Worked problems: changing a nanobody against a PIN domain-containing protein

The target is a PIN domain-containing protein from Halobacteriaceae; the sequence shown may be one domain of it.

Target sequence: MVRAVVDANVLFADRSRRDAFHDRASESMDAVDQGDLPLVHVLSQNLMEALASIQKNTTWGRAVETFQYLEDSKNIELVHPTESDQADGQVIFIRERNLELADAVTAAYMNRVGIEYVYSFDDDFDRFDTITRLSTADNPYA

Starting nanobody, the first incumbent, numbered sequentially along the chain: QVQLVESGGGLVQVGGSLRLSCVVSGSTFEKSLLGWYRQAPGKRREMVADIVSLGFTDYAGSVKGRFTISRDNAKKTSYLQMNNVKPEDTGVYYCRLSYGRPYWGQGTQVTVSS

Backbone model:
């Protein structure tokens, strides 16, 4: 099964016309909607971050609609890191200067489940040999 | 294909009332966020009101207490009831629907005259 992770900044930028990455994020999320990309995993911490940012920068209703859409999509899987992902993420976090804890847990999750690709505008993932960051709507398995 | 058709715009006197309608086709209307936005000449398009699938609403401060958004899921229609209108309410009003992707109507002109 071909899979990828989508980072919070893609979800947020898709919903914010003023975001510098809006056009690229929208292209990626359109490709998800059309079934042209791998099954996309959204980790619960990235979902929480994205929805909080949408609510703060737009309306609560926009955040609710976003959540309901993501939950209903057959091309998106909402997932939770395990306790071991959290523990491994904490080790990564204290060893990787300026990496956010949520990104460290994402990396730990990806390593555990064997997912190589993350859609993200954040180059912090580039530090990991096991992770390939995609900043465009490319399907790496096509 | 999703289509949004506004109606009900026009000329209204200060203090008067006007009801805008937006009929939607080709969508999962009942799960969608519905909204009304407006744009005055030379200004950015701004949110006026939105209503989630469960019926909770939000309003711009400038229209709160005067405007009411509502939805009729059976008719796939969004309404904006505009009461006690003011000159600053003049502009093009756009209906918006989103579920994953946003869709916009072509807009309907509202002109408040004294």
């Amino acid at each position: 099964m071909v899979r990828a992770v989508v980072d919070a900044n893609v979800l947020f930028a898709d919903r914010s016309r003023r975001d510098a990455f809006h056009d690229r994020a929208s292209e990626s999320m359109d490709a998800v909607d059309q079934g042209d990309l791998p099954l996309v995993h959204v980790l619960s911490q990235n979902l929480m971050e994205a929805l909080a940012s949408i609510q703060k920068n737009t309306t609560w209703g926009r955040a609710v609609e976003t959540f309901q859409y993501l939950e209903d999509s057959k091309n998106i899987e909402l997932v939770h890191p395990t306790e071991s992902d959290q523990a491994d993420g904490q080790v990564i976090f204290i060893r990787e200067r300026n990496l956010e804890l949520a990104d460290a847990v994402t990396a730990a999750y990806m390593n555990r489940v064997g997912i190589e690709y993350v859609y993200s505008f954040d180059d912090d993932f580039d530090r990991f040999d096991t992770i390939t960051r995609l900043s465009t709507a490319d399907n790496p398995y096509a | 294909q999703v289509q949004l058709v506004e109606s009900g715009g026009g000329l209204v006197q200060v203090g008067g009332s006007l009801r805008l309608s937006c009929v939607v086709s080709g969508s999962t209307f009942e799960k969608s966020l519905l909204g009304w936005y407006r744009q005055a000449p030379g200004k950015r398009r701004e949110m006026v009101a939105d209503i989630v699938s469960l019926g909770f609403t939000d309003y711009a401060g400038s229209v709160k207490g005067r405007f009411t958004i509502s939805r009729d899921n059976a008719k796939k229609t969004s309404y904006l009831q505009m009461n006690n209108v003011k000159p600053e309410d003049t502009g093009v009003y756009y209906c918006r629907l989103s579920y994953g992707r946003p869709y916009w109507g072509q807009g309907t002109q509202v002109t408040v005259s004294s």

Nothing here comes from a bench experiment: the structures and every effect on binding are a model's predictions.

1. Problem: In CDR1, p.Leu33Met exchanges one hydrophobic side chain for a longer, more flexible one. How does the candidate compare with the incumbent?
Solution: It ranks far lower, and the incumbent stays. Leu33 packs against the target's Gly61, Arg62 and Glu65. With Met33 the model finds no placement it can trust, so no new contacts can be read. Both residues are hydrophobic, so the setback may reflect side-chain shape.

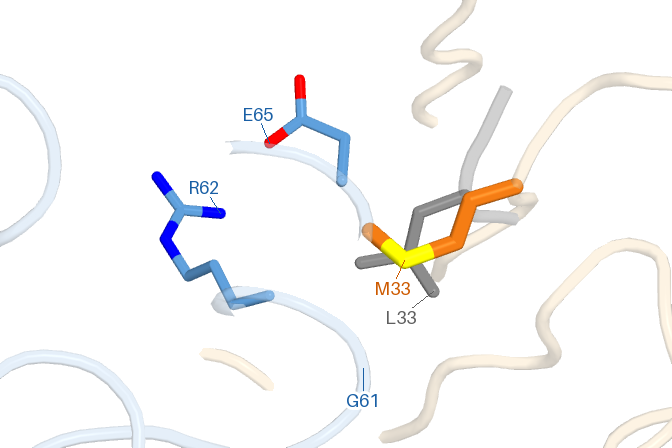
Close-up of p.Leu33Met with the target's Gly61, Arg62 and Glu65; the old side chain is gray, the new one orange and the target's residues blue. Each close-up shows one of several predicted models, with close polar atoms joined by dashes; some don't hold up in repeat predictions, and the text doesn't count them.

2. Problem: In CDR2, p.Phe56Val replaces a large aromatic ring with a small aliphatic side chain. What is the predicted effect?
Solution: The change is predicted to be helpful, and the candidate becomes the incumbent. Phe56 lies against the target's Trp60, and Val56 does too. Since the listed contact is the same, it does not explain the gain; a smaller side chain may simply fit better beside that bulky ring.

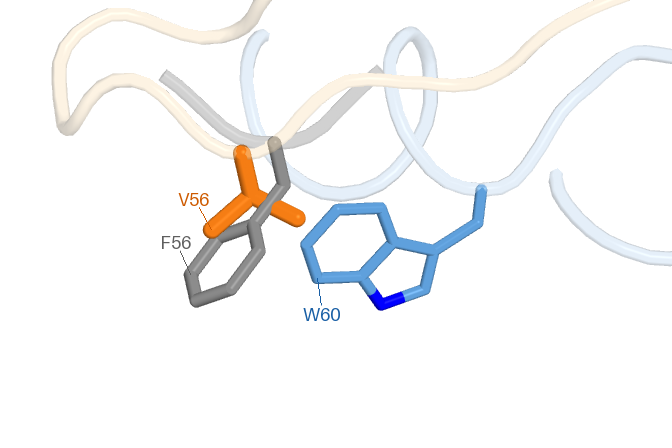
Close-up of p.Phe56Val with the target's Trp60.

3. Problem: The next candidate returns to CDR1 with p.Leu33Asn, putting a polar amide where a hydrophobic side chain was. Does the modelled interface improve or deteriorate?
Solution: It deteriorates badly, and the incumbent is kept. Leu33 rests on the target's Gly61, Arg62 and Glu65, whereas the pose with Asn33 is too uncertain to interpret. Losing hydrophobic surface probably contributes.

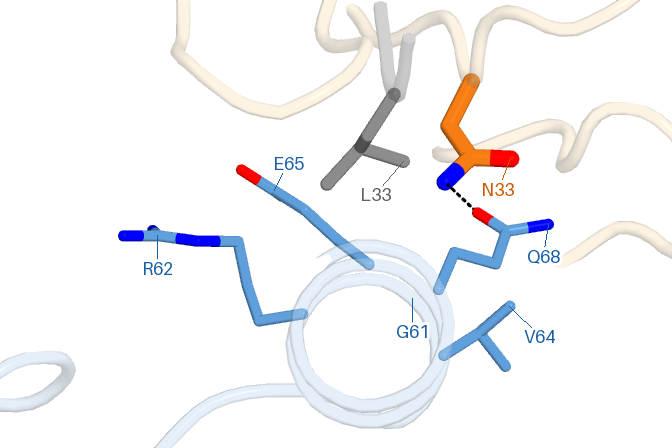
Close-up of p.Leu33Asn with the target's Gly61, Arg62, Val64, Glu65 and Gln68.

4. Problem: Two CDR2 changes come together in p.Val52Ile/Val56Tyr, both adding bulk. Where does this candidate rank?
Solution: It ranks lower, so the incumbent remains. Residue 52 keeps the target's Trp60 and Gly61 but loses Val64, while residue 56 still packs against Trp60. The binder's Asp50 and Asp58 gain packing on the target's Thr59. Against that, the binder's Ser53 loses a hydrogen bond to Gln68, Ser98 loses one to Glu65, and Arg101 loses one to the backbone of Ser26. The added bulk may disturb these polar contacts, but the pair cannot show which change is responsible.

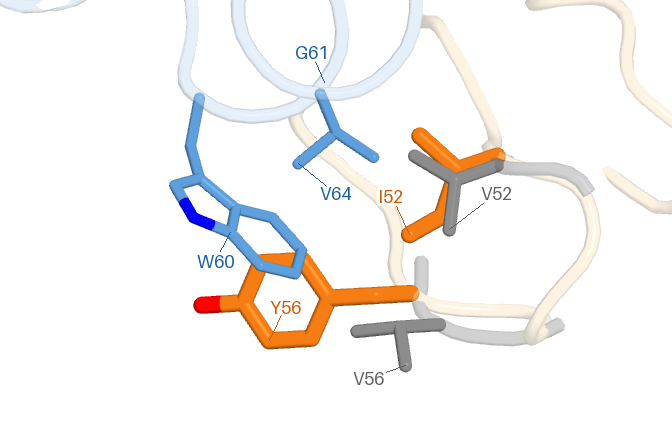
Close-up of p.Val52Ile/Val56Tyr with the target's Trp60, Gly61 and Val64.

5. Problem: In CDR1, p.Glu30Asp shortens an acidic side chain and keeps its charge. Is the change predicted to be helpful, harmless or harmful?
Solution: Harmless: the candidate scores about level with the incumbent, which is retained. Neither Glu30 nor Asp30 makes a steady contact with the target, which fits the lack of effect.

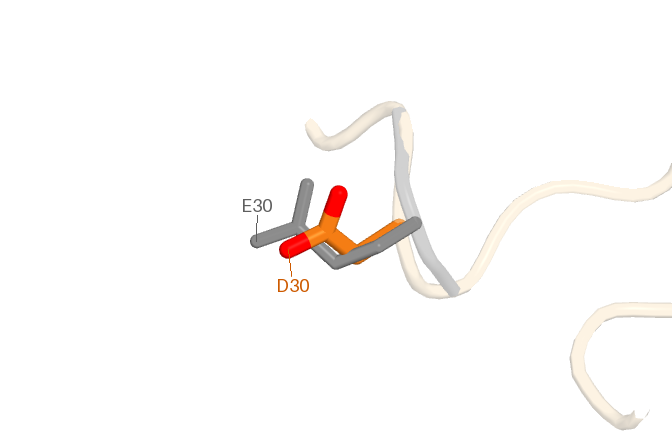
Close-up of p.Glu30Asp, with no target residue close enough to be drawn.

6. Problem: The candidate p.Ser53Pro/Tyr99Arg alters CDR2 and CDR3 at once, adding a rigid proline and replacing an aromatic ring with a positive charge. How does it score?
Solution: Far below the incumbent, which stands. Ser53 hydrogen-bonds to the target's Gln68; Tyr99 packs on Tyr69 and Asp72 and also hydrogen-bonds to Asp72. The model cannot place the altered chain reliably. Proline's rigidity and the lost aromatic ring are both plausible causes, and this pair does not separate them.

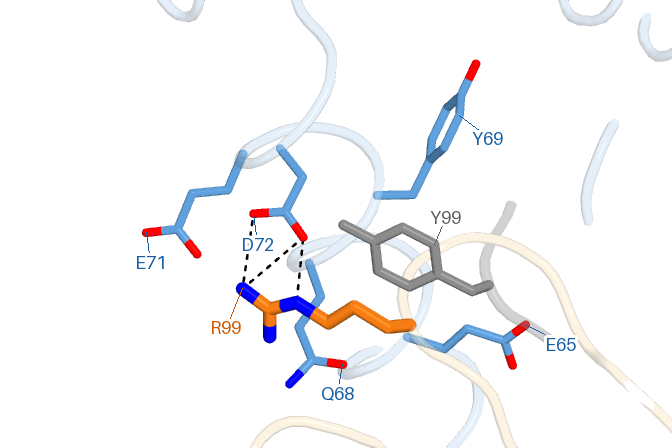
Close-up of p.Tyr99Arg with the target's Glu65, Gln68, Tyr69, Glu71 and Asp72.

7. Problem: In CDR2, p.Val52Arg puts a long, charged side chain in place of a small hydrophobic one. Does the modelled interaction get stronger or weaker?
Solution: Much weaker, and the incumbent is unchanged. Val52 packs against the target's Trp60, Gly61 and Val64; for Arg52 there is no dependable pose. A charge is likely to be poorly suited to this largely nonpolar patch.

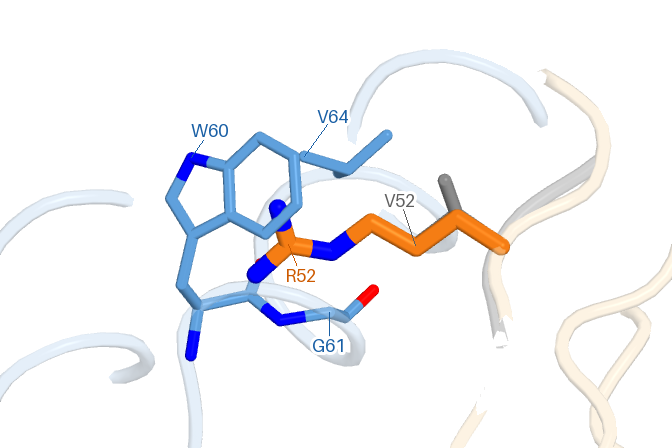
Close-up of p.Val52Arg, laid onto the earlier design's pose, with the target's Trp60, Gly61 and Val64.

8. Problem: In CDR3, p.Ser98Lys swaps a small polar side chain for a long, positively charged one. What does the model predict?
Solution: The change is predicted to be very harmful, and the incumbent holds its place. Ser98 hydrogen-bonds to the target's Glu65. A lysine might be expected to suit that acid, yet no trustworthy placement emerges. Its size, or repulsion from the target's nearby Arg15 and Arg62, may outweigh the attraction.

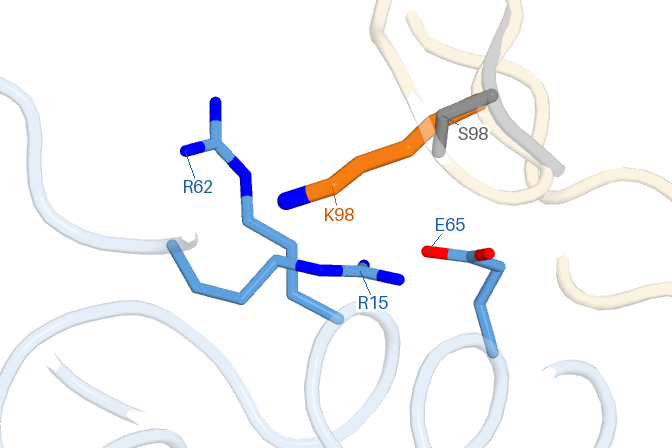
Close-up of p.Ser98Lys, laid onto the earlier design's pose, with the target's Arg15, Arg62 and Glu65.

9. Problem: The candidate p.Leu33Arg/Ser53Arg introduces two positive charges, one in CDR1 and one in CDR2. Where does it rank?
Solution: Far lower than the incumbent, which is carried on. Leu33 packs on the target's Gly61, Arg62 and Glu65, and Ser53 hydrogen-bonds to Gln68; neither contact can be followed into the new, unsettled model. Extra positive charge near the target's Arg62 is a likely burden, though the two changes are not tested apart.

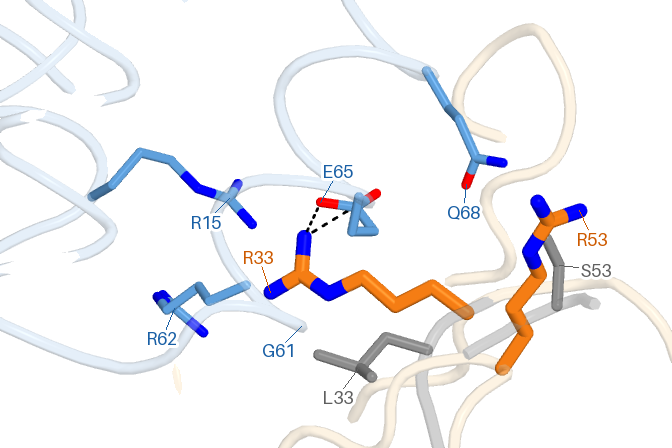
Close-up of p.Leu33Arg/Ser53Arg with the target's Arg15, Gly61, Arg62, Glu65 and Gln68.

10. Problem: The candidate p.Leu33Thr/Gly100Ala makes a CDR1 side chain smaller and more polar and gives a CDR3 glycine a methyl group. How does the modelled interface respond?
Solution: It deteriorates severely, leaving the incumbent in place. Leu33 supplies packing on the target's Gly61, Arg62 and Glu65, while the backbone of Gly100 hydrogen-bonds to Arg15 and Glu65. The new pose is not reliable enough to show what replaces them. Lost hydrophobic surface or the added methyl could be at fault; the pair leaves this open.

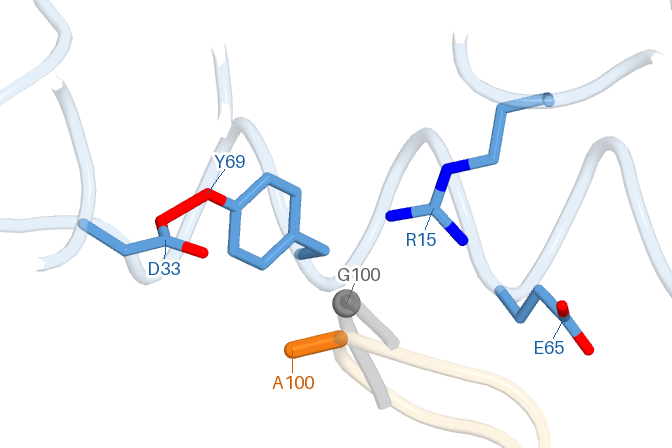
Close-up of p.Gly100Ala with the target's Arg15, Asp33, Glu65 and Tyr69.

11. Problem: In CDR1, p.Leu33Ile keeps the same atoms and the same hydrophobic character but moves the branch point. Does the candidate score above or below the incumbent?
Solution: Far below, so the incumbent continues. Leu33 packs on the target's Gly61, Arg62 and Glu65, and the model loses its grip on the arrangement once Ile33 is present. Size and polarity hardly differ, so shape is the likeliest reason.

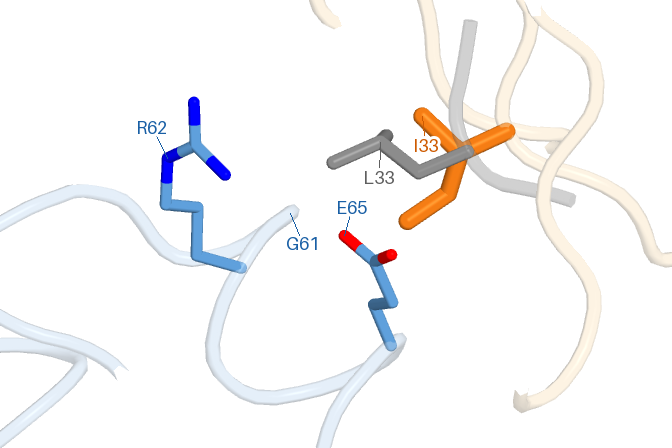
Close-up of p.Leu33Ile with the target's Gly61, Arg62 and Glu65.

12. Problem: In CDR3, p.Tyr99Trp replaces one aromatic side chain with a larger one. What happens to the candidate's rank?
Solution: It ranks higher and becomes the incumbent. Tyr99 packs on the target's Tyr69 and Asp72 and hydrogen-bonds to Asp72; Trp99 gives up that hydrogen bond but packs on Gln68 as well as Tyr69 and Asp72. Elsewhere, the binder's Ser98 loses its hydrogen bond to Glu65, and Arg101 loses a salt bridge with Asp14 and a hydrogen bond to the backbone of Ser26. The broader aromatic surface may compensate for these losses.

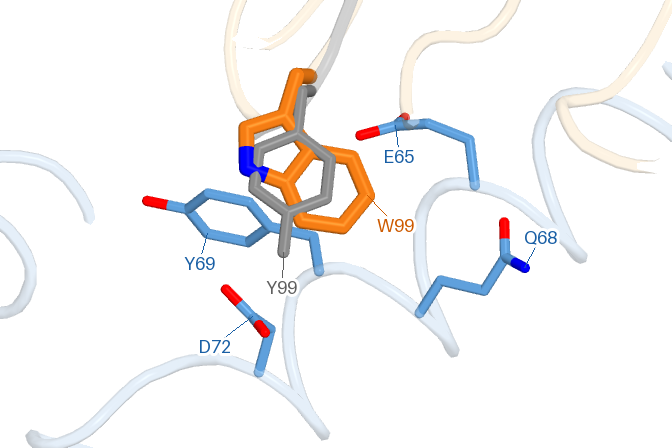
Close-up of p.Tyr99Trp with the target's Glu65, Gln68, Tyr69 and Asp72.

13. Problem: The candidate p.Lys31Leu/Ser98Lys removes a positive charge from CDR1 and adds one in CDR3. Is it predicted to be helpful or harmful?
Solution: Very harmful; the incumbent is not replaced. Lys31 forms a salt bridge with the target's Asp72, which leucine cannot make, while Ser98 now has only a marginal contact with Glu65. No firm pose is available for the candidate. The missing charge pair may matter, but p.Ser98Lys is also very harmful alone in the earlier incumbent, so Leu31 cannot be judged here.

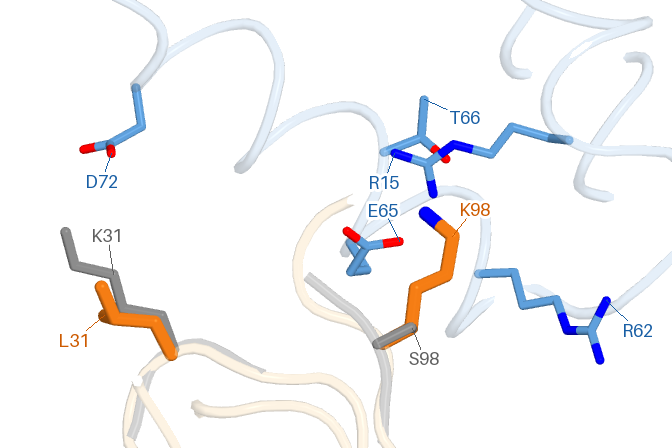
Close-up of p.Lys31Leu/Ser98Lys, laid onto the earlier design's pose, with the target's Arg15, Arg62, Glu65, Thr66 and Asp72.

14. Problem: In CDR3, p.Gly100Ser adds a small polar side chain to a glycine. Does the modelled interaction strengthen or weaken?
Solution: It weakens greatly, and the incumbent stays. The backbone of Gly100 hydrogen-bonds to the target's Glu65, and with Ser100 the predicted docking becomes unreliable. Even a small side chain may be too much here.

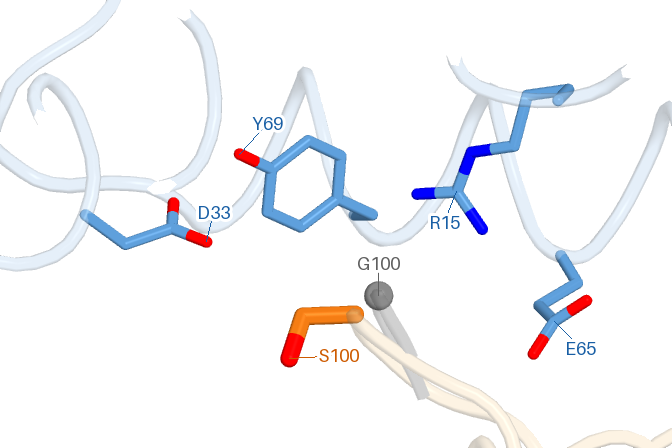
Close-up of p.Gly100Ser with the target's Arg15, Asp33, Glu65 and Tyr69.

15. Problem: The candidate p.Asp50Asn/Ser98Phe neutralizes an acid in CDR2 and places a large aromatic ring in CDR3. How does it compare?
Solution: It scores far below the incumbent, which is kept. Asp50 hydrogen-bonds to the target's Thr59, and Ser98 only grazes Glu65; neither replacement can be located with assurance. The bulk of Phe98 is a plausible problem, but the lost charge at residue 50 could also contribute.

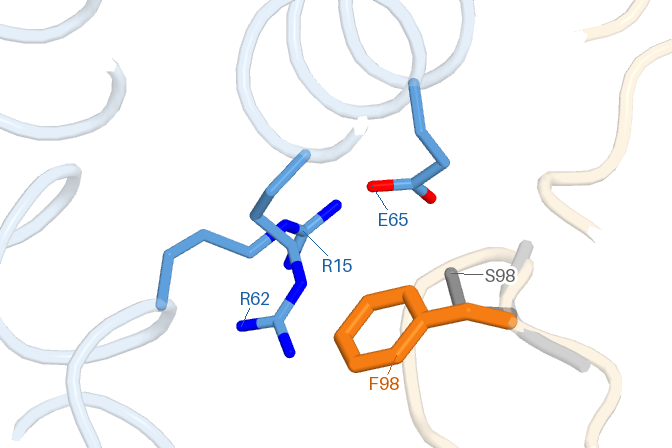
Close-up of p.Ser98Phe with the target's Arg15, Arg62 and Glu65.

16. Problem: In CDR3, p.Gly100Gln adds a long polar side chain to the glycine. What is the predicted result?
Solution: The modelled interface deteriorates drastically, and the incumbent survives. The Gly100 backbone hydrogen bond to the target's Glu65 has no readable counterpart in the candidate. Added side-chain size is again the simplest explanation.

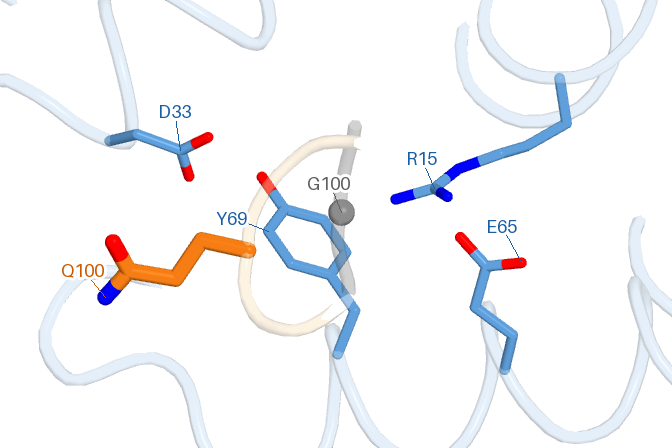
Close-up of p.Gly100Gln with the target's Arg15, Asp33, Glu65 and Tyr69.

17. Problem: Two CDR3 changes are joined in p.Arg96Leu/Pro102Asp: one removes a positive charge, the other adds a negative one. Where does the candidate land?
Solution: It ranks higher and takes over as the incumbent. Arg96 sits close to the target's Arg62, a like charge; Leu96 hardly meets it. Pro102 has no steady contact, whereas Asp102 forms salt bridges with Arg15 and Arg62. The binder's Ser98 also gains hydrogen bonds to Arg15 and Glu65 and packs on Glu65. The better charge match probably helps, though the two changes' shares are unknown.

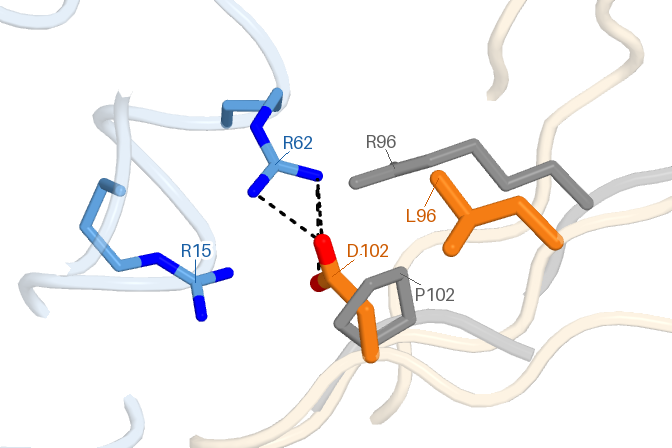
Close-up of p.Arg96Leu/Pro102Asp with the target's Arg15 and Arg62.

18. Problem: In CDR3, p.Trp99Arg replaces the large aromatic side chain with a positively charged one. Does the candidate rank higher or lower?
Solution: Lower, so the incumbent is retained. Trp99 packs on the target's Gln68, Tyr69 and Asp72; Arg99 instead shows a backbone hydrogen bond to Glu65. That bond apparently does not make up for the lost aromatic packing.

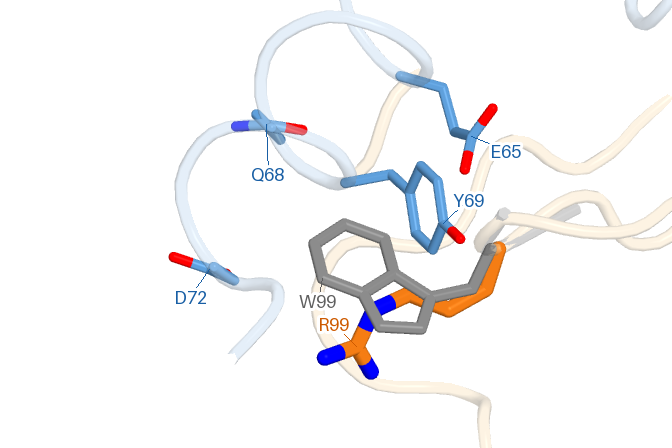
Close-up of p.Trp99Arg with the target's Glu65, Gln68, Tyr69 and Asp72.

The overall best is the incumbent carrying p.Phe56Val, p.Tyr99Trp and p.Arg96Leu/Pro102Asp, and it ranks far above the starting nanobody.

Final sequence: QVQLVESGGGLVQVGGSLRLSCVVSGSTFEKSLLGWYRQAPGKRREMVADIVSLGVTDYAGSVKGRFTISRDNAKKTSYLQMNNVKPEDTGVYYCLLSWGRDYWGQGTQVTVSS

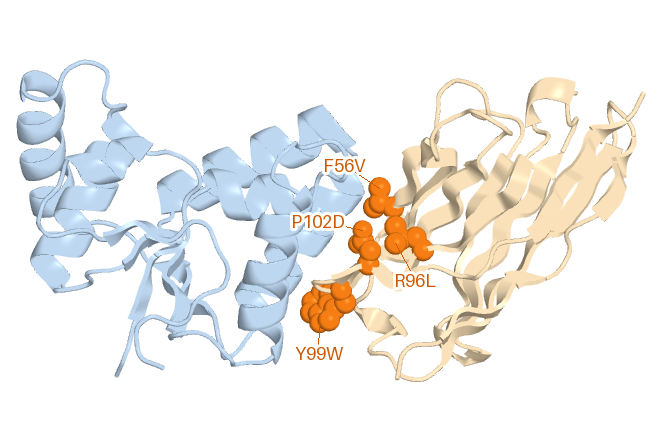
The whole final complex, with the target pale blue, the binder pale orange and the side chains that differ from the start shown as orange spheres.

What does this target want from a binder? The predictions favor leucine at binder position 33, against the target's Gly61, Arg62 and Glu65: methionine, asparagine and isoleucine each fail alone, so being hydrophobic is not enough. Near Trp60, they favor valine at 52 and 56. Arginine at 52 is strongly disfavored; the bulkier Ile52 and Tyr56 are tested only together.

At 99, a broad aromatic side chain is preferred, with tryptophan above tyrosine and arginine below tryptophan. Position 100 should stay glycine, since serine and glutamine are each very harmful in the model. Position 98 favors small, polar serine; lysine fails alone, while phenylalanine is tried only alongside another change.

Charge should complement the target. An acid at 102 can pair with Arg15 and Arg62, and avoiding a positive charge at 96 seems sensible, although those two changes are tested only as a pair. Lys31 with Asp72, Arg101 with Asp30, and Asp50 with Thr59 look worth keeping, but no change isolates their value.